Designing a minibinder against a strand and helix of dynein light chain

This site poses two chemical problems at once. The edge of a strand offers backbone groups that need precisely placed hydrogen-bond partners, while the neighboring helix presents largely nonpolar side chains that need a complementary surface. The target is dynein light chain from Nesidiocoris tenuis, and the binder is an 88-residue miniprotein. Both the structures and the reported effects on binding come from computation, with no experiment behind them.

Target sequence: MAPFCWVKFSDMSPEMQLDALSVALEGHQKFDSEMNLARHIKTRFDRKYRRFWHCTVGRDFGSYVSHVGKRFIYFHVDQYAILLFKSKSESRKESTNPIERVHHSGQT

Starting binder sequence: EPILALVQEDEDGSKLRVYLLKDINREAREIFRKNARLADPEDPNVFELTKEEFKKIVEEAEEKFGDRVVFVLQGGKPASSFRDFLLQ

Computed backbone of the complex, before any changes:
Amino acid sequence: MAPFCWVKFSDMSPEMQLDALSVALEGHQKFDSEMNLARHIKTRFDRKYRRFWHCTVGRDFGSYVSHVGKRFIYFHVDQYAILLFKSKSESRKESTNPIERVHHSGQT
Amino acid sequence: EPILALVQEDEDGSKLRVYLLKDINREAREIFRKNARLADPEDPNVFELTKEEFKKIVEEAEEKFGDRVVFVLQGGKPASSFRDFLLQ
């Protein structure tokens, strides 16, 4: 039975969103724990899109984070809520400004 | 191996835009090509279609690929399943 997948919010390009979903679905089949799934997703995105990505996998949680623009996705795979975003690697006076987001997974 | 499509509604909800993975199964891409139109002639992975056309694509894809096909909904409107989305 195909999982129900739903992107609640993202500022990523569609291609990057599909990458996130693809990696999450692959990990969902391979790993038994939320921690291992989160590590899988974070590690794959660090490799493809450069560090530092952060991933949280749970069932129902709130979050509020600062992130690099166009590098945020909050989505569901069945009952799991997944947050994936990139933080800036170091402080810069003139570089990117983080974008802060507030999200809640409990809407279903 | 899942066959992924990202589904967006347009601003007024009258049409859908569907994004496919670049390396999507060729047979799955053909189902979209024969039932929908490219949204951008420069991008062979983006389709524009009505909800009626999309329902037909879903039926064909599920018949051919079963549970390998995953349609990912984008947006803040919750549904309990993809099927419920199509009925709304």

On the target, a loop from M1 to F4 leads into the strand from C5 to V7, and the helix face runs from P14 to Q29. In the starting design, the binder's fourth strand and the loop after it pair with the target strand through the backbones of L73 and G75. Binder L4, L6, Y19 and L21 cover the helix. Each round makes mutations in the template, the best design so far, and is ranked against it. All mutated positions belong to the binder.

Round 1. Changing V to I at position 72 and G to R at position 75 gives a design that ranks far worse. I72 still meets target C5 and L21, and R75 keeps the backbone hydrogen bond to target V7, but binder L4 loses touch with target L21. Added bulk near the strand pairing may disturb the fit, though either mutation could be responsible.

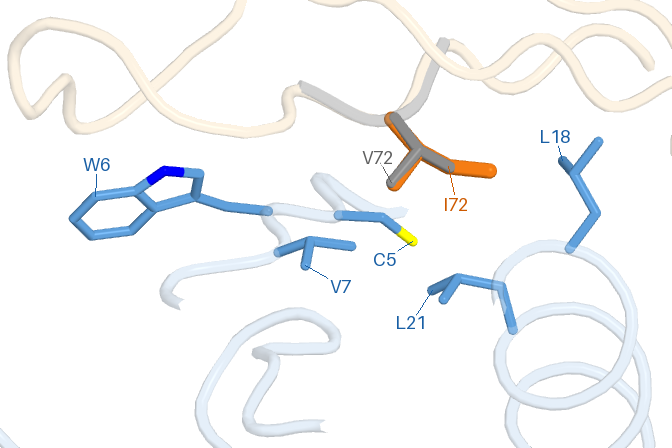
V to I at position 72 near target C5 and L21, with the old side chain in gray, the new one in orange and target residues in blue. In every panel, a dashed line is a polar contact in that particular model; the text goes by what most predictions agree on, which may be fewer bonds.

Round 2. With L to K at position 6 and F to R at position 82, the ranking is far worse. No reliable placement of the binder emerges. In the template, L6 lies against target P14, Q17 and L18, and F82, in the binder's third helix, meets target F4. Putting charges into these largely nonpolar contacts is a plausible cause.

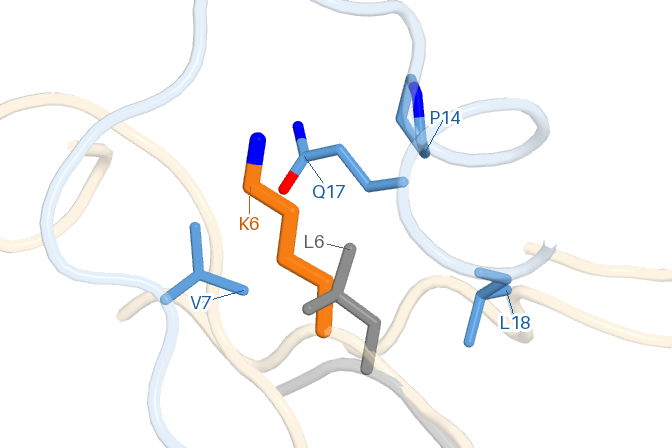
L to K at position 6, with the variant laid onto the earlier pose beside target P14, Q17 and L18.

Round 3. Q to L at position 74, together with F to I at position 82, ranks far worse. L74 keeps the contact with target V7 but cannot form glutamine's hydrogen bond to target Q17, and the smaller I82 only grazes target F4. Binder L6 also loses target Q17, while binder D67 gains a hydrogen bond to the backbone of target A2. The round cannot separate the two mutations.

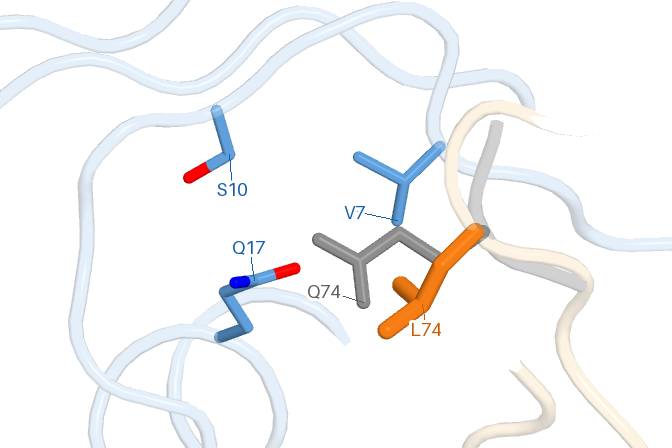
Q to L at position 74, with target V7, S10 and Q17.

Round 4. The pairing of L to I at position 21 and V to A at position 70 ranks far worse, and the binder's placement becomes uncertain. Binder L21 originally touches target L18, and V70 reaches target P3, C5 and L25. Reshaping one side chain and shortening the other may remove too much nonpolar contact.

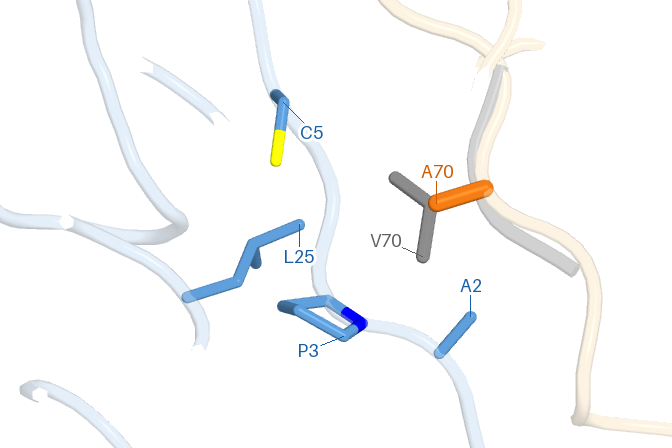
V to A at position 70, with target P3, C5 and L25.

Round 5. After D to M at position 67 and V to F at position 69, the design ranks worse. D67 touches target M1 and hydrogen-bonds to its backbone, whereas M67 finds no lasting partner. F69 stays as marginal to target A2 as the valine. Nearby contacts shift both ways: binder L21 gains target E15 and V72 gains target L18, while L6 loses target Q17 and V70 loses target C5. The missing polar link may contribute.

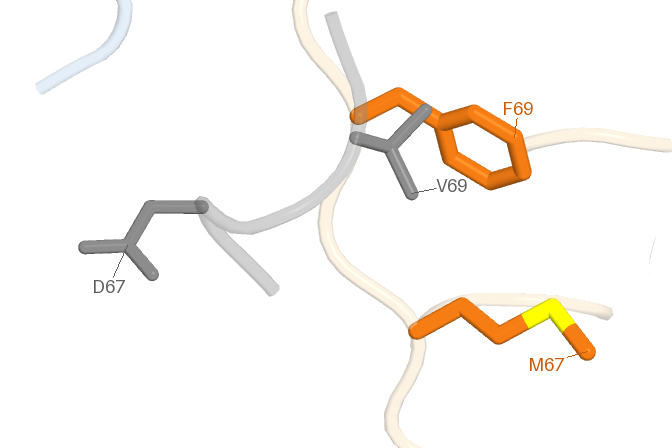
D to M at position 67 and V to F at position 69, with the old binder laid onto the new pose and no target residue near enough to draw.

Round 6. L to F at position 4 and G to Q at position 75 produce a far worse ranking. The model cannot settle on a bound arrangement. L4 normally rests on target L21, S22 and L25, and G75 bonds to the backbone of target V7, so extra bulk might be awkward on the helix, at the strand or both.

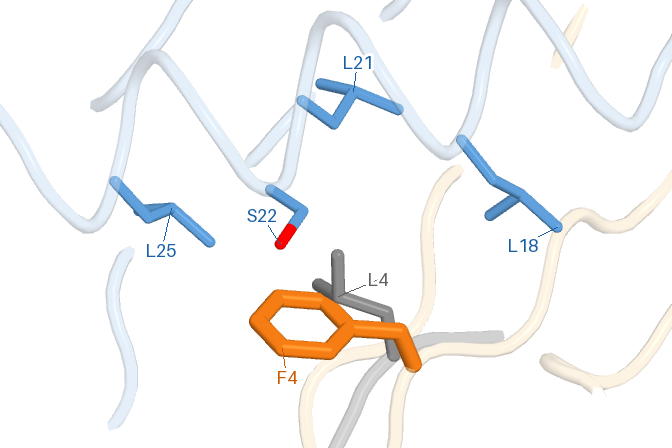
L to F at position 4, with target L21, S22 and L25.

Round 7. A design carrying A to V at position 5 and Y to M at position 19 ranks far worse. It has no dependable pose. A5, in the first strand, only skims target L18, while Y19, in the second, lies against target P14. Aromatic rings stack well on proline, and losing that arrangement is one possible explanation.

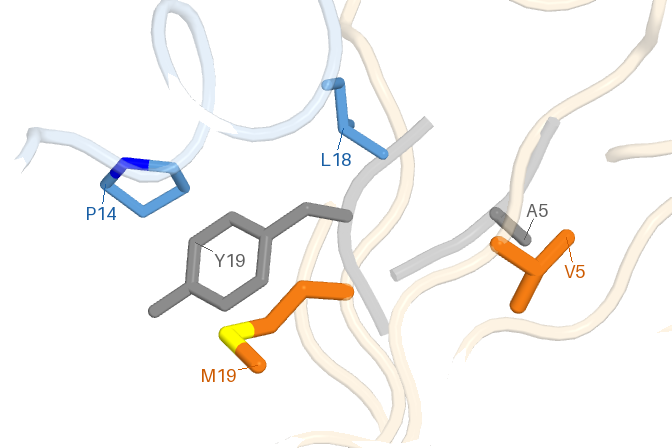
Y to M at position 19 and A to V at position 5, with target P14 and L18.

Round 8. Mutating G to N at position 75 and F to P at position 82 makes the design rank worse. N75 preserves the backbone bond to target V7, but P82 has no consistent hold on the target where F82 meets target F4. Proline could also strain the binder's helix, and the asparagine may add a cost of its own.

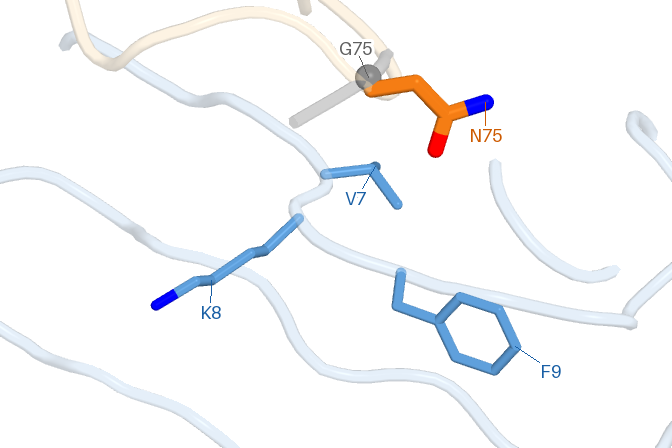
G to N at position 75, with target V7, K8 and F9.

Round 9. L to M at position 4 with P to S at position 78 ranks about the same, so the template stays. M4 retains target L21, S22 and L25 and adds L18, as suits a flexible nonpolar chain. In the loop after the fourth strand, S78 only brushes target W6, on which the proline rests. The mutations may offset each other, or both may matter little.

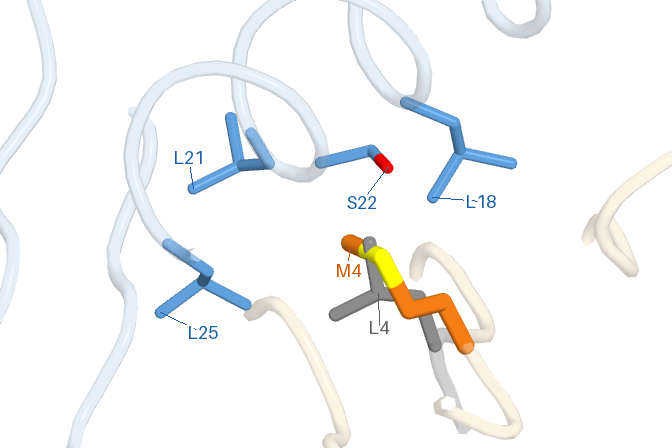
L to M at position 4, with target L18, L21, S22 and L25.

Round 10. Combining K to V at position 22 with G to L at position 76 ranks far worse. Both loop positions are peripheral before and after, with 22 near target E15 and 76 near target W6, so the contacts do not explain the drop. Lost charge attraction to E15 or lost glycine flexibility is possible.

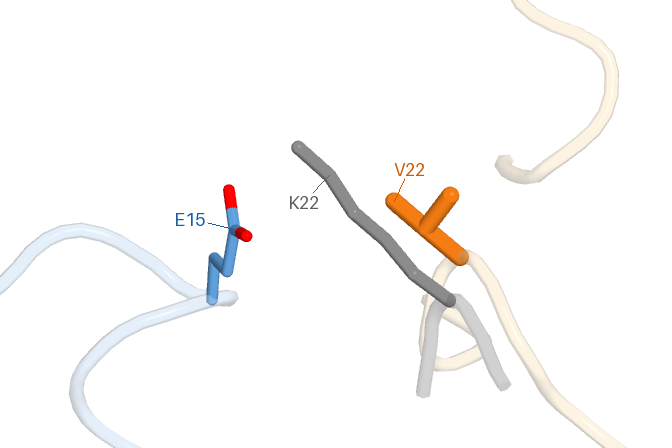
K to V at position 22, beside target E15.

Round 11. The result of L to I at position 6 and Q to M at position 74 ranks far worse. No trustworthy complex is predicted. Isoleucine branches closer to the backbone than leucine and may fit poorly among target P14, Q17 and L18. Methionine meanwhile replaces the amide that bonds to target Q17, and the two effects cannot be told apart.

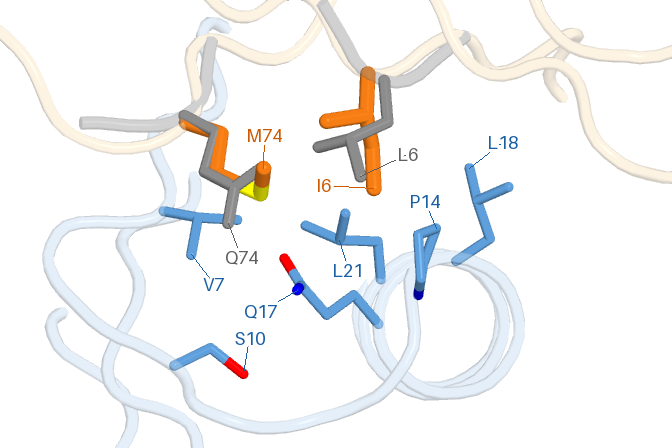
L to I at position 6 and Q to M at position 74, with target V7, P14, Q17 and L18.

Round 12. With K to Y at position 22 and V to A at position 69, the design ranks worse. Y22 gives up the lysine's faint contact with target E15, and A69 remains at the fringe of target A2. Binder L4 trades target L25 for L18, and D67 gains a bond to the backbone of target A2. These small shifts offer no clear cause.

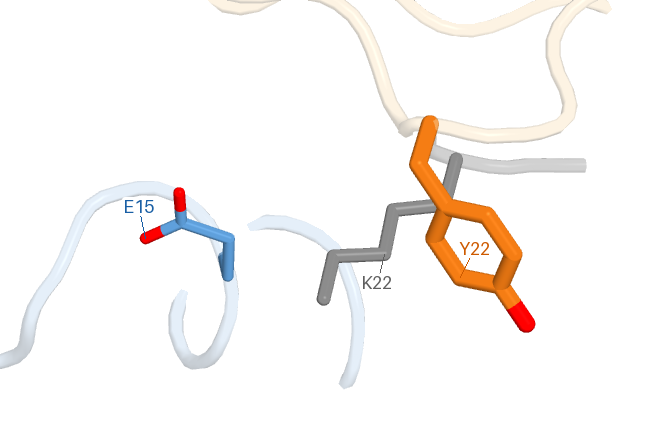
K to Y at position 22, beside target E15.

Round 13. L to V at position 73 and G to Y at position 75 rank far worse together. The backbone bonds to target C5 and V7 survive, but the shorter V73 no longer reaches target F4. Y75 adds contact with target F9 and a hydrogen bond to the backbone of target S10, without rescuing the design. Every replacement of G75 so far accompanies a decline, suggesting that this loop prefers glycine, although none is tested alone.

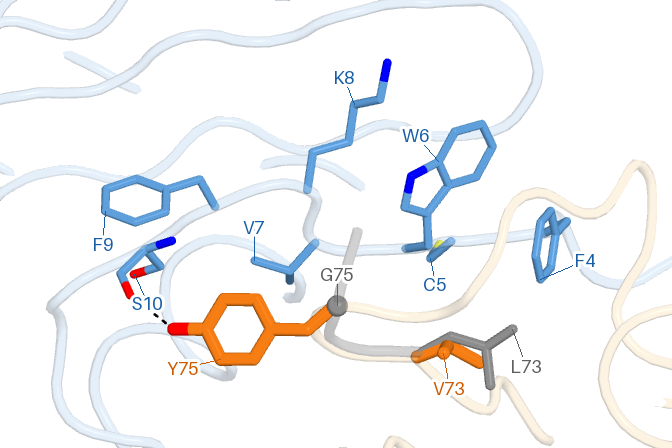
L to V at position 73 and G to Y at position 75, with target F4, C5, V7, F9 and S10.

Round 14. Introducing Y to H at position 19 and K to L at position 77 ranks worse. H19 still meets target P14, and loop position 77 stays barely within reach of target W6. The visible change is elsewhere: binder L73 loses both target F4 and its backbone bond to target C5. Looser strand pairing may account for the decline.

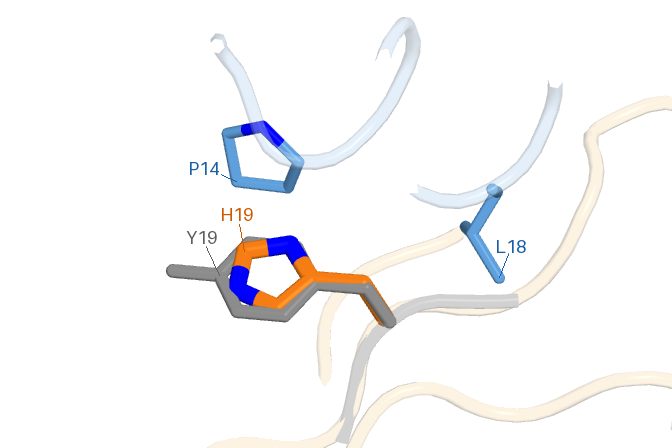
Y to H at position 19, with target P14 and L18.

Round 15. L to F at position 4, now with F to M at position 71, ranks far worse. Binder F4 touches the same target L21, S22 and L25 as the leucine, and position 71 remains marginal to target C5, leaving the result unexplained by contacts. A rigid ring at position 4 would be a poor fit consistent with round 6, but M71 could instead unsettle the binder's fold.

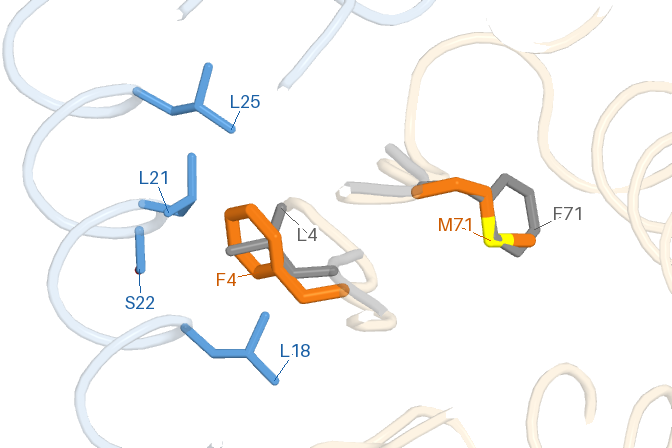
L to F at position 4 and F to M at position 71, with target L18, L21, S22 and L25.

Round 16. P to Y at position 2 and V to A at position 72 give a design that ranks better and becomes the template. P2 has no stable partner, whereas Y2 spreads over target P3, L25 and Q29. A72 keeps target C5 and L21 despite its size. Binder L4 gains target L18, although V70 loses target P3 and L73 loses target F4. The ring probably adds useful buried surface and alanine may allow a closer fit, but neither is isolated.

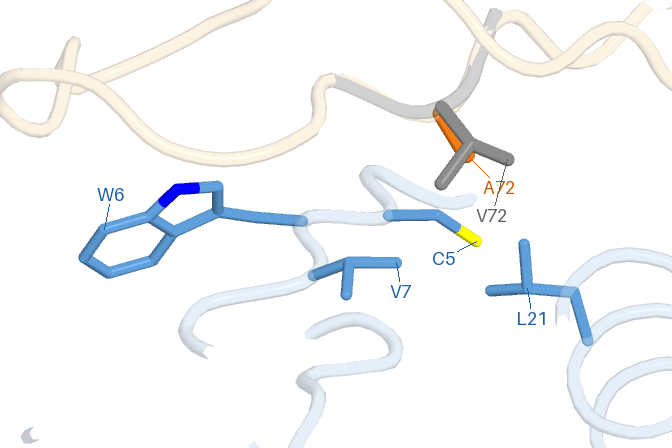
V to A at position 72, with target C5, V7 and L21.

Round 17. Adding L to M at position 49 and Q to L at position 74 ranks better, and both mutations join the template. Position 49, in the third strand, stays away from the interface. L74 keeps target V7 and gives up the hydrogen bond to target Q17, while binder L73 regains target F4 and adds W6. Improved nonpolar contact along the strand is a plausible reason, though M49 could act indirectly. The same leucine appears in round 3, so that decline may reflect I82 or the earlier template.

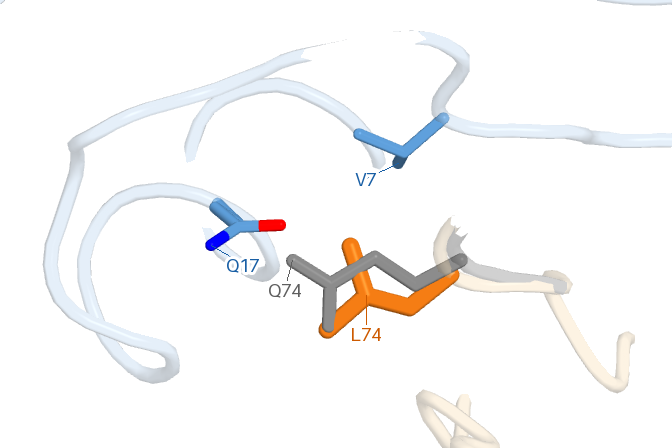
Q to L at position 74, with target V7 and Q17.

Round 18. A to M at position 5 with L to I at position 74 ranks worse. M5 still only skims target L18, and I74 makes just glancing contact with target V7 and Q17. Binder L73 loses target F4 and the backbone bond to C5, and V70 loses target L25, although A79 picks up target F4. Isoleucine's early branch may seat the strand less well than leucine does.

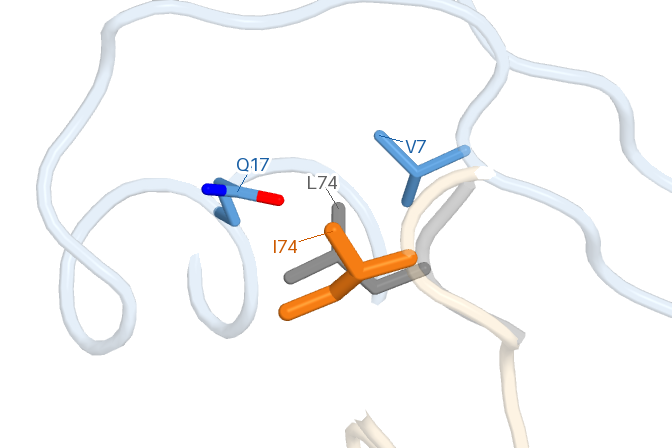
L to I at position 74, with target V7 and Q17.

Round 19. L to M at position 6 and R to H at position 83 leave the ranking essentially unchanged, and neither is kept. M6 holds target P14, Q17 and L18 and extends to L21. Position 83 stays off the target, but its neighbor F82 loses target F4. Position 6 therefore appears to tolerate a flexible nonpolar side chain.

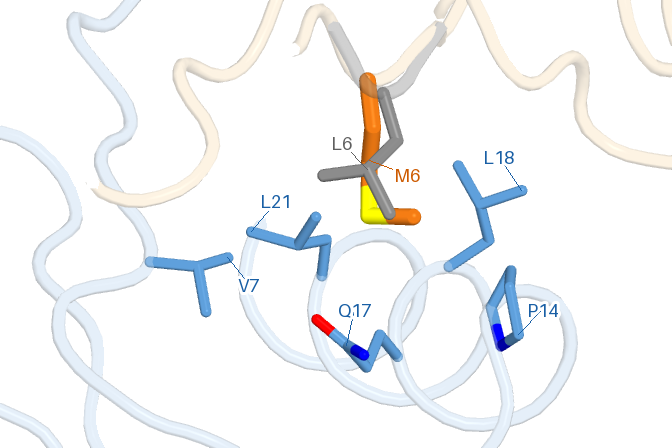
L to M at position 6, with target P14, Q17, L18 and L21.

The best design overall comes from round 17 and carries Y2, M49, A72 and L74. It ranks far better than the starting design, and its interface is predicted with confidence.

Final binder sequence: EYILALVQEDEDGSKLRVYLLKDINREAREIFRKNARLADPEDPNVFEMTKEEFKKIVEEAEEKFGDRVVFALLGGKPASSFRDFLLQ

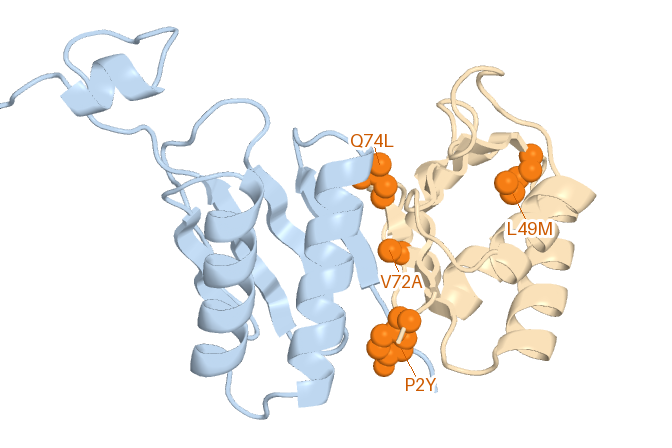
The final complex, with the target in pale blue, the binder in pale orange and the side chains that differ from the start as orange spheres.

For this target, the predictions favor an intact strand pairing surrounded by well-fitted nonpolar side chains. Binder L73 and G75 supply the backbone bonds to target C5 and V7, and both designs seen to lose the C5 bond rank worse. Along that strand, the preferred combination is valine at 70, a small residue at 72 against target C5 and L21, and leucines at 73 and 74. The side-chain hydrogen bond to target Q17 appears dispensable.

On the target helix, the models favor leucine or methionine at binder positions 4 and 6, tyrosine at 19 over target P14, and leucine at 21 against target L18. A tyrosine at position 2 extends coverage to target P3, L25 and Q29. At the edges, the best design retains D67 at target M1, P78 at target W6 and F82 at target F4.

The predictions argue against a ring at position 4, charge or early branching at 6, isoleucine at 72 or 74, and replacing G75, K22 or F82. Since every round changes two residues, these preferences are inferences from pairs. Extra contacts alone do not ensure stronger predicted binding, and mutations at the fringe can accompany large losses.